# Substitutions in a nanobody against Marichromatium Cas2

The target was the CRISPR-associated endoribonuclease Cas2 from Marichromatium.

Target sequence: MARKQLFLLAYDIADDGRRNRVHREATDLGIALQYSVFLIPATVAEIDRFVVLIGGIIDQRADDIRVYPLPSRLEVWRRGRQSLPAGMALEMDGPLGDAVSRLVGNRELD

Starting nanobody, numbered sequentially along its chain: QVQLVESGGGSVQAGGSLRLSCAASGSTSRIYITGWYRQAPGKQRELVAAITTSGRTIYADFVKGRFTISRDNAKNTVYLQMNSLKPEDTAVYYCKAIERSGYIYGRLRFYWGQGTQVTVSS

Predicted starting complex, target first:
């Protein structure tokens, strides 16, 4: 069984229709951190499938898609306004929240 | 710069077979996934199949084993073998290559071919 890891997805999509379609796919896989930024607990195969699916949606001349693997040890810092994105740390319920918590919770103290 | 050239489209009767080819040229070293998508008139573009440079395959559910994607690394070419074709498979088929900027993903770039028509008559 392939290991899940954390990925950061960020996108800038010009068209409202395409943006909504990508957002729906991203919400099925991960948790929004802020506007068009997601934390995705996934295997490499799962993230590749996502990239392939959104490849049929985006306009390559207008849209920007970025995916970065995150380290196994992750520290999260918050600054600025007091409101939090839905699904962030305080409301990480359900299978996605559990997957993210397990990955972050493997952090070592050094 | 990457250029994709599709070939192998055409007309066949239901139950027939076609083999599509997508030849990549130019700066191809950063391509990590090549896929086939299709678009019928009045419909949204949809994934058919994709293959990674390591050979791992991804298929849409409607394929149900009828299509097989493969690659020839020496020729920088990806093939889609389409068997048991149905009229519902009639569409323009597009090859798309996905490039990443480094070993670990980063910014993704996408390249299209111009498409090849597949027509399946009953």
């Amino acid at each position: 069984m392939a290991r899940k890891q954390l990925f950061l997805l960020a996108y800038d999509i010009a068209d409202d229709g395409r943006r909504n379609r990508v957002h729906r796919e991203a919400t099925d896989l991960g948790i929004a951190l802020q506007y068009s930024v997601f934390l995705i607990p996934a295997t490499v195969a799962e993230i590749d499938r996502f990239v392939v699916l959104i490849g049929g949606i985006i306009d390559q001349r207008a849209d920007d898609i970025r995916v970065y693997p995150l380290p196994s040890r992750l520290e999260v810092w918050r600054r600025g306004r007091q409101s939090l994105p839905a699904g962030m740390a305080l409301e990480m319920d359900g299978p996605l929240g559990d997957a993210v918590s397990r990955l972050v919770g493997n952090r070592e103290l050094d | 710069q990457v250029q994709l050239v599709e070939s192998g489209g055409g007309s066949v009767q239901a139950g027939g077979s076609l083999r599509l080819s997508c030849a990549a040229s130019g700066s191809t070293s950063r391509i990590y996934i090549t896929g086939w998508y299709r678009q019928a008139p009045g419909k949204q573009r949809e994934l058919v199949a994709a293959i990674t440079t390591s050979g791992r395959t991804i298929y849409a559910d409607f394929v149900k084993g009828r299509f097989t994607i493969s690659r020839d690394n020496a020729k920088n070419t990806v093939y889609l073998q389409m068997n048991s074709l149905k009229p519902e498979d009639t569409a323009v088929y597009y090859c798309k290559a996905i490039e990443r900027s480094g070993y670990i993903y980063g910014r993704l770039r996408f390249y299209w071919g111009q498409g090849t028509q597949v027509t399946v008559s009953s």

All structures and binding changes here were computational predictions, not experimental observations.

## Y105R and L108I

Predicted binding with Y105R and L108I held about steady. In the binder's CDR3, Tyr105 had lain against target Phe7, Ile47 and Val67 and hydrogen-bonded to Asp48. Arginine traded these for a backbone hydrogen bond to target Tyr68. Binder Ile108 kept leucine's backbone bond to target Ile65 and shifted its packing from Val51 to Ile65 and Val67. The new contacts may have offset the losses, but the parent sequence stayed.

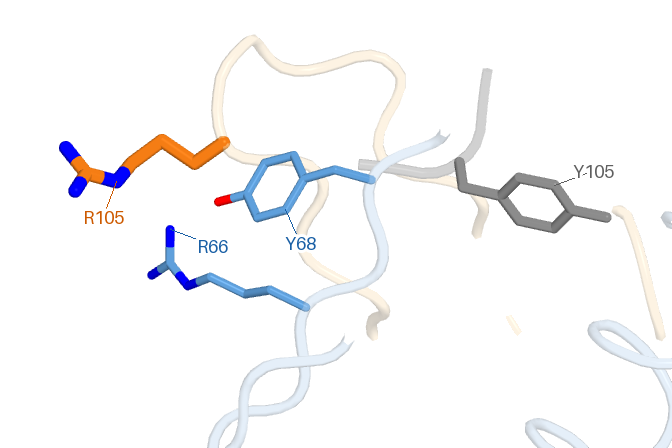
Y105R near target Arg66 and Tyr68, with the old binder laid onto the new pose (old side chain gray, new orange, target residues blue). Only one of the repeated predictions is pictured each time, with dashes for its possible hydrogen bonds; the text follows the consensus of the predictions, so the two can differ.

## I98R and Y105F

I98R with Y105F probably left the binder holding the target far less tightly. The variant could not be placed reliably. CDR3 Ile98 had rested on target Val51 and Val52, an unwelcoming surface for a charge, and phenylalanine lacked the hydroxyl that Tyr105 could offer target Asp48. Either change could have contributed.

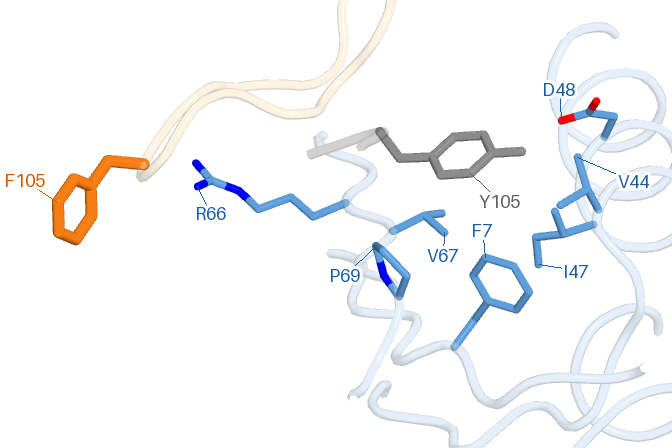
Y105F laid onto the earlier pose, among target Phe7, Ile47, Asp48 and Val67.

## Y105A and L108E

Y105A with L108E was flagged as probably much looser than the parent sequence. Binder Ala105 gave up tyrosine's contacts for packing and a backbone hydrogen bond at target Tyr68. Binder Glu108 only grazed target Ile65, losing leucine's backbone bond there and its contact with Val51. A carboxylate presumably suited this greasy patch poorly, though its effect was not isolated.

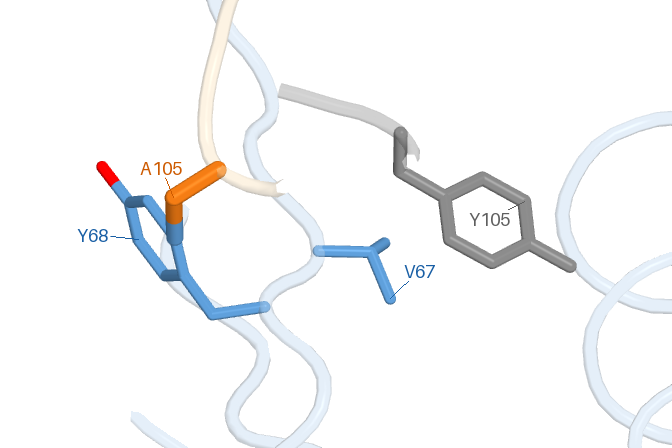
Y105A near target Val67 and Tyr68, with the old binder laid onto the new pose.

## R56Y and I58R

Computed binding for R56Y with I58R was much weaker, and no dependable pose emerged. In the binder's CDR2, Arg56 had formed a salt bridge with target Asp48, while Ile58 leaned on target Arg49. The pair removed that bridge's positive charge and probably put another beside Arg49, where it would be repelled.

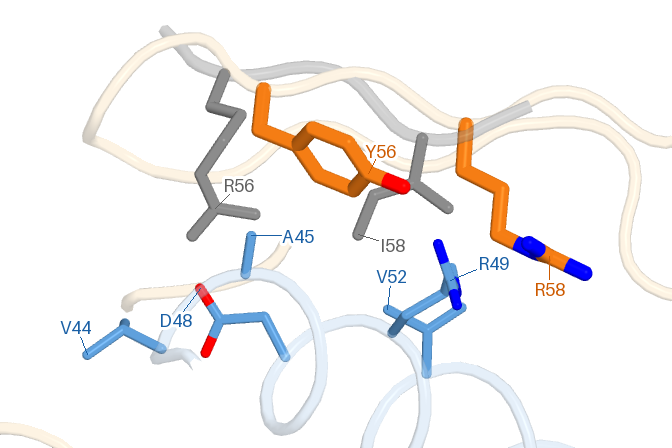
R56Y and I58R beside target Ala45, Asp48 and Arg49.

## Y32F and G106N

As I read the prediction, Y32F with G106N was a loss for binding. CDR1 residue 32 only brushed target Asp48 and Val51, with either ring. CDR3 Gly106 had made a backbone-to-backbone hydrogen bond with target Val67, whereas asparagine merely skimmed Arg66 and Tyr68. Binder Tyr37 also lost its packing against target Val52.

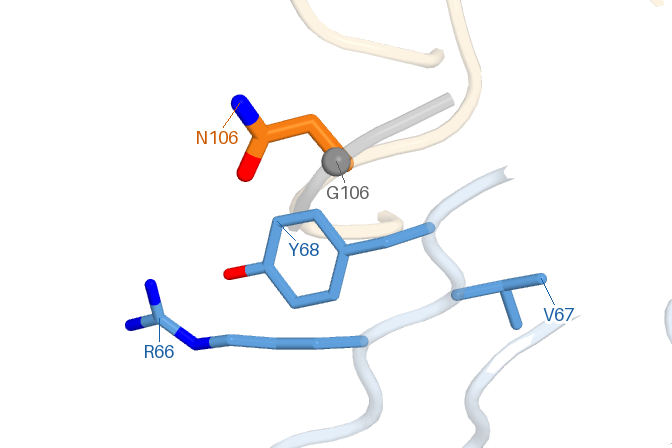
G106N beside target Arg66, Val67 and Tyr68.

## G102S

Predicted binding improved with G102S. Neither glycine nor serine at this CDR3 position made a lasting contact with the target, so the contacts did not explain the gain. Serine may have restricted the loop's flexibility. This variant became the parent sequence.

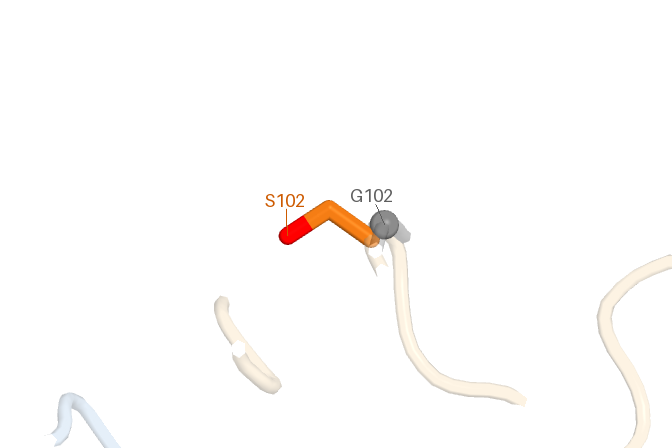
G102S, with no target residue close enough to draw.

## Y32H

Y32H probably left the binder gripping the target less tightly. Histidine lost tyrosine's light touch on target Asp48 and Val51, and binder Tyr105 came away from target Phe7. The larger ring may have helped support the neighbouring CDR3.

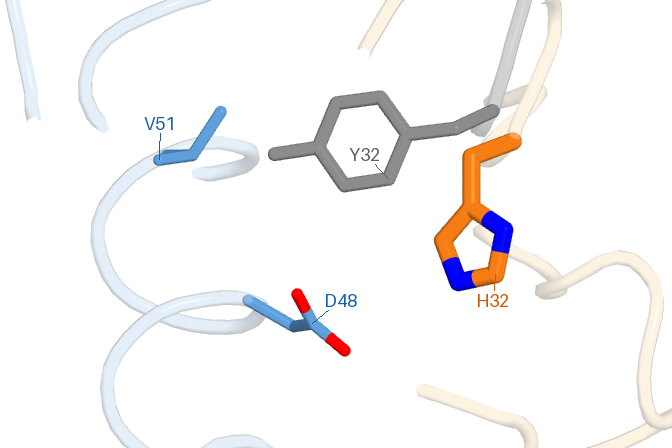
Y32H near target Asp48 and Val51.

## F110Y

F110Y came out as probably indistinguishable from the parent sequence and was not kept. CDR3 Phe110 had covered target Gly55, Ile58 and Ile65. Tyrosine gained a hydrogen bond to the backbone of target Val51 but let go of Ile65, and binder Trp112 lost its hydrogen bond to target Gln60. The exchange seemed roughly even.

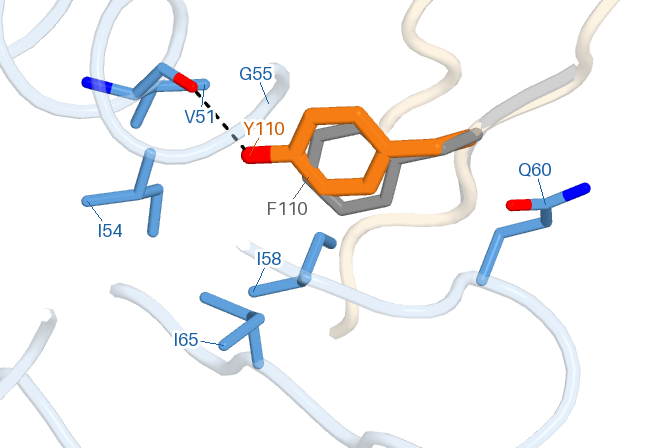
F110Y among target Val51, Gly55, Ile58, Gln60 and Ile65.

## I104N

Computed binding was tighter for I104N. Both side chains at this CDR3 position sat against target Pro69, and binder Trp112 lost its bond to target Gln60, so the contacts offered no clear reason. Perhaps a polar residue suited a partly exposed site. I104N joined G102S in the parent sequence.

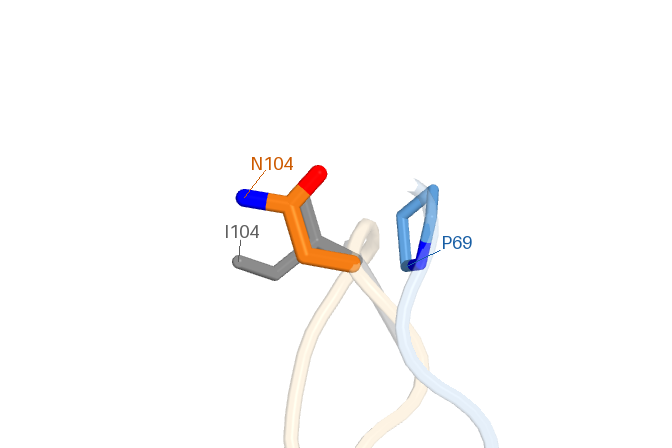
I104N beside target Pro69.

## R56V and F110Y

To my eye, R56V with F110Y was a large predicted loss for binding. Binder Val56 had no stable target contact, forfeiting arginine's salt bridge to Asp48 and packing on Ala45. Binder Tyr110 retained target Ile58 and Gln60 but lost Gly55 and Ile65. Because F110Y alone had been neutral in an earlier parent sequence, I suspected the missing arginine most.

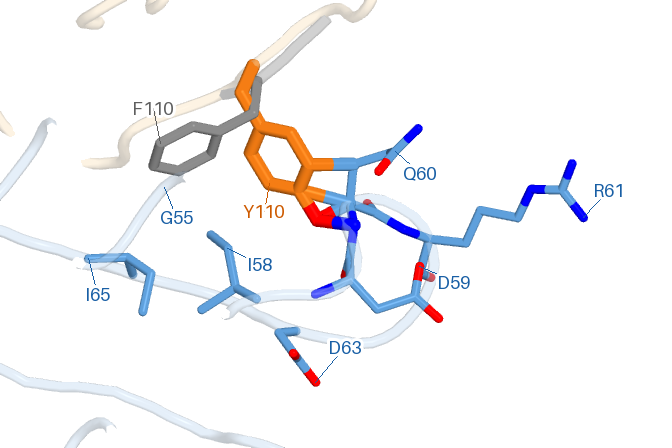
F110Y near target Gly55, Ile58, Gln60 and Ile65.

## Y105S

Modelled binding worsened with Y105S. Serine replaced none of tyrosine's contacts with target Phe7, Ile47, Val67 and Asp48. Binder Tyr32 also lost a hydrogen bond it had acquired to target Asp48, and binder Asn104 left target Pro69, although Trp112 regained its bond to target Gln60. Serine was probably too small here, and the earlier arginine variant's compensating contacts were absent.

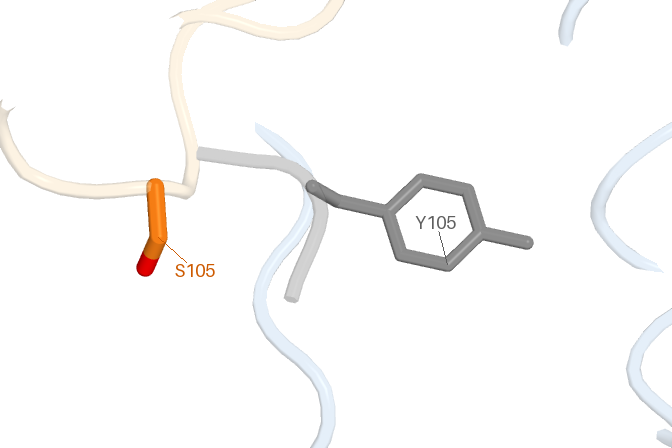
Y105S with the old binder laid onto the new pose and no target residue close enough to draw.

## G106N

G106N alone probably left the binder less tightly bound. This time asparagine kept the backbone bond to target Val67 and rested on Tyr68. Its neighbours rearranged: binder Asn104 and Tyr105 gained backbone bonds to target Arg66 and Tyr68 but lost Pro69 and Phe7, respectively. Binder Tyr32 also lost its bond to target Asp48. Across both G106N variants, glycine seemed to allow a loop fit that asparagine disturbed.

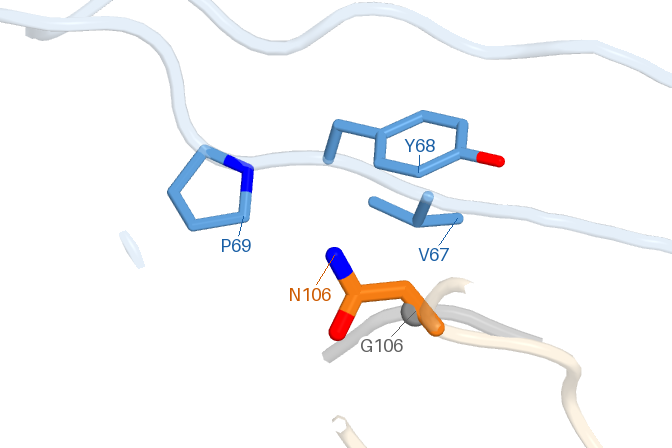
G106N beside target Val67, Tyr68 and Pro69.

## I33P and I98V

I33P with I98V was flagged as probably far looser than the parent sequence, with no trustworthy pose. CDR1 Ile33 had pressed against target Asp48 and Val52, and CDR3 Ile98 against Val51 and Val52. Proline could have distorted the backbone while valine shortened the reach to that helix, but the effects could not be separated.

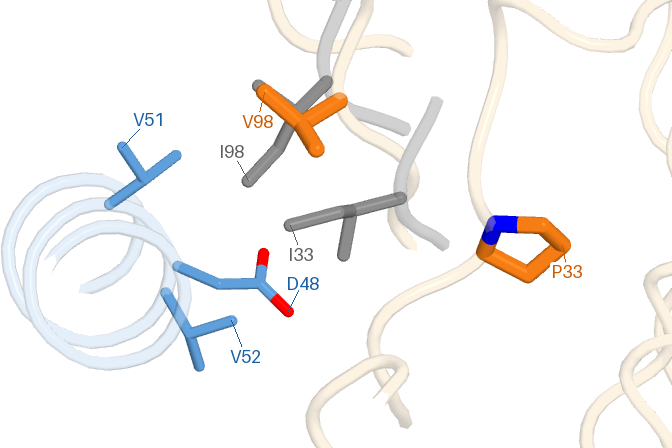
I33P and I98V near target Asp48, Val51 and Val52.

## Y32F and K96M

For Y32F with K96M, computed binding was tighter. Binder Phe32 gave up tyrosine's hydrogen bond to target Asp48, only grazing it and Val51. CDR3 Met96 lost lysine's bond to the backbone of target Gly55 and lightly touched Val52 and Gly55, while binder Tyr37 lost its Gly55 contact. These losses did not explain the gain, though removing a charge beside a hydrophobic surface may have helped. Neither substitution was tested alone, and both entered the parent sequence.

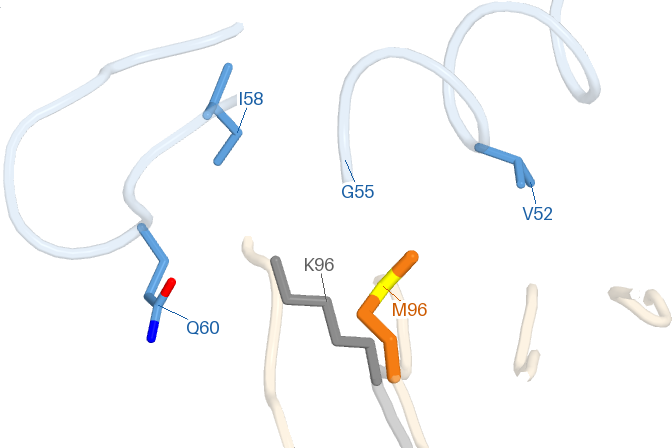
K96M near target Val52, Gly55, Ile58 and Gln60.

## N104W

The way I saw it, N104W was a non-event for predicted binding. Tryptophan lay against target Pro69 just as asparagine had, and its bulk found no further partner. Binder Asn104 stayed.

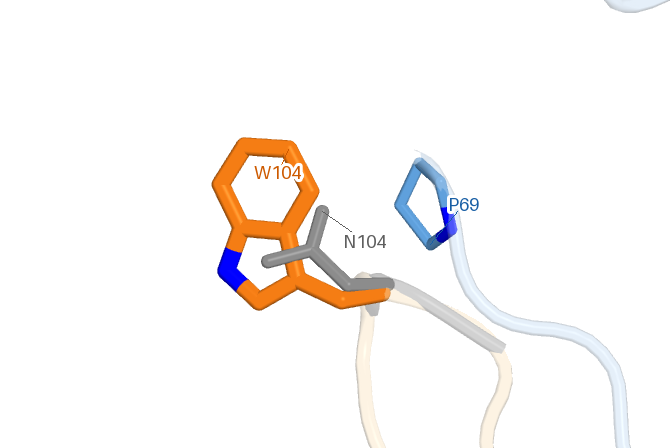
N104W beside target Pro69.

## I98L and L108V

Predicted binding worsened with I98L and L108V. Binder Leu98 held target Val51 but lost Val52, whereas Val108 preserved leucine's contacts with Val51 and Ile65, including the backbone bond. Binder Tyr105 moved from target Phe7 toward Val51, and Phe110 lost target Ile65. New Trp112 packing on target Gly55 and Gln60 apparently did not compensate. Shape seemed to matter even among hydrophobic side chains.

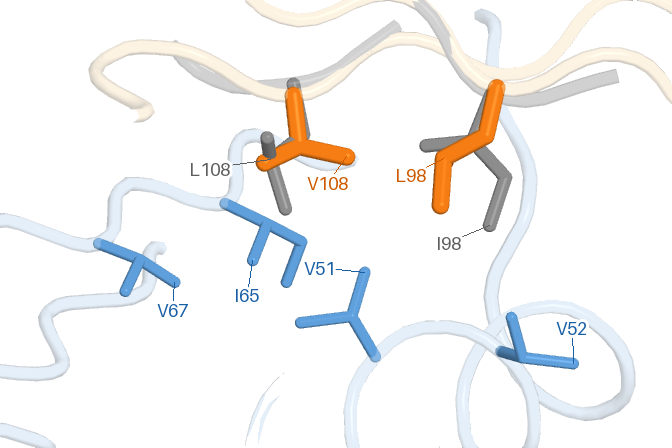
I98L and L108V near target Val51, Val52, Ile65 and Val67.

## The resulting design

The best design carried Y32F, K96M, G102S and I104N. It was predicted to bind far more tightly than the starting nanobody, with a confidently modelled interface.

Final sequence: QVQLVESGGGSVQAGGSLRLSCAASGSTSRIFITGWYRQAPGKQRELVAAITTSGRTIYADFVKGRFTISRDNAKNTVYLQMNSLKPEDTAVYYCMAIERSSYNYGRLRFYWGQGTQVTVSS

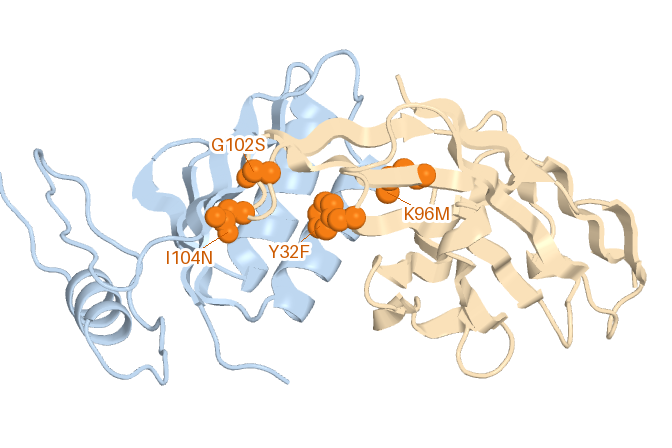
The final complex, with the target pale blue, the binder pale orange and the substituted side chains as orange spheres.

## What the predictions favored against Cas2

The predictions favored hydrophobic cover for the target helix around Val51 and Val52, supplied by binder Ile33, Tyr37, Leu47, Ala50, Ile98, Leu108 and Phe110. Every variant replacing Ile98 fared worse, though each carried a second substitution. Target Asp48 was best met by a positive charge at binder position 56 and by Tyr105, whose ring also reached target Phe7, Ile47 and Val67.

Along the target's strand, the favored arrangement had binder Gly106 and Leu108 pairing with the backbones of Val67 and Ile65, and Arg107 forming a salt bridge with Asp64. Glycine was preferred at 106, and a hydrophobic side chain appeared to suit 108.

The predicted gains came at the margins of this core: binder Ser102, Asn104 (where tryptophan did about as well) and the Phe32 and Met96 pair. The predictions argued against Ser105, Asn106 and His32. Less certainly, since the evidence came from paired substitutions, they discouraged losing Arg56, placing proline at 33, or adding charge at binder positions 58, 98 or 108.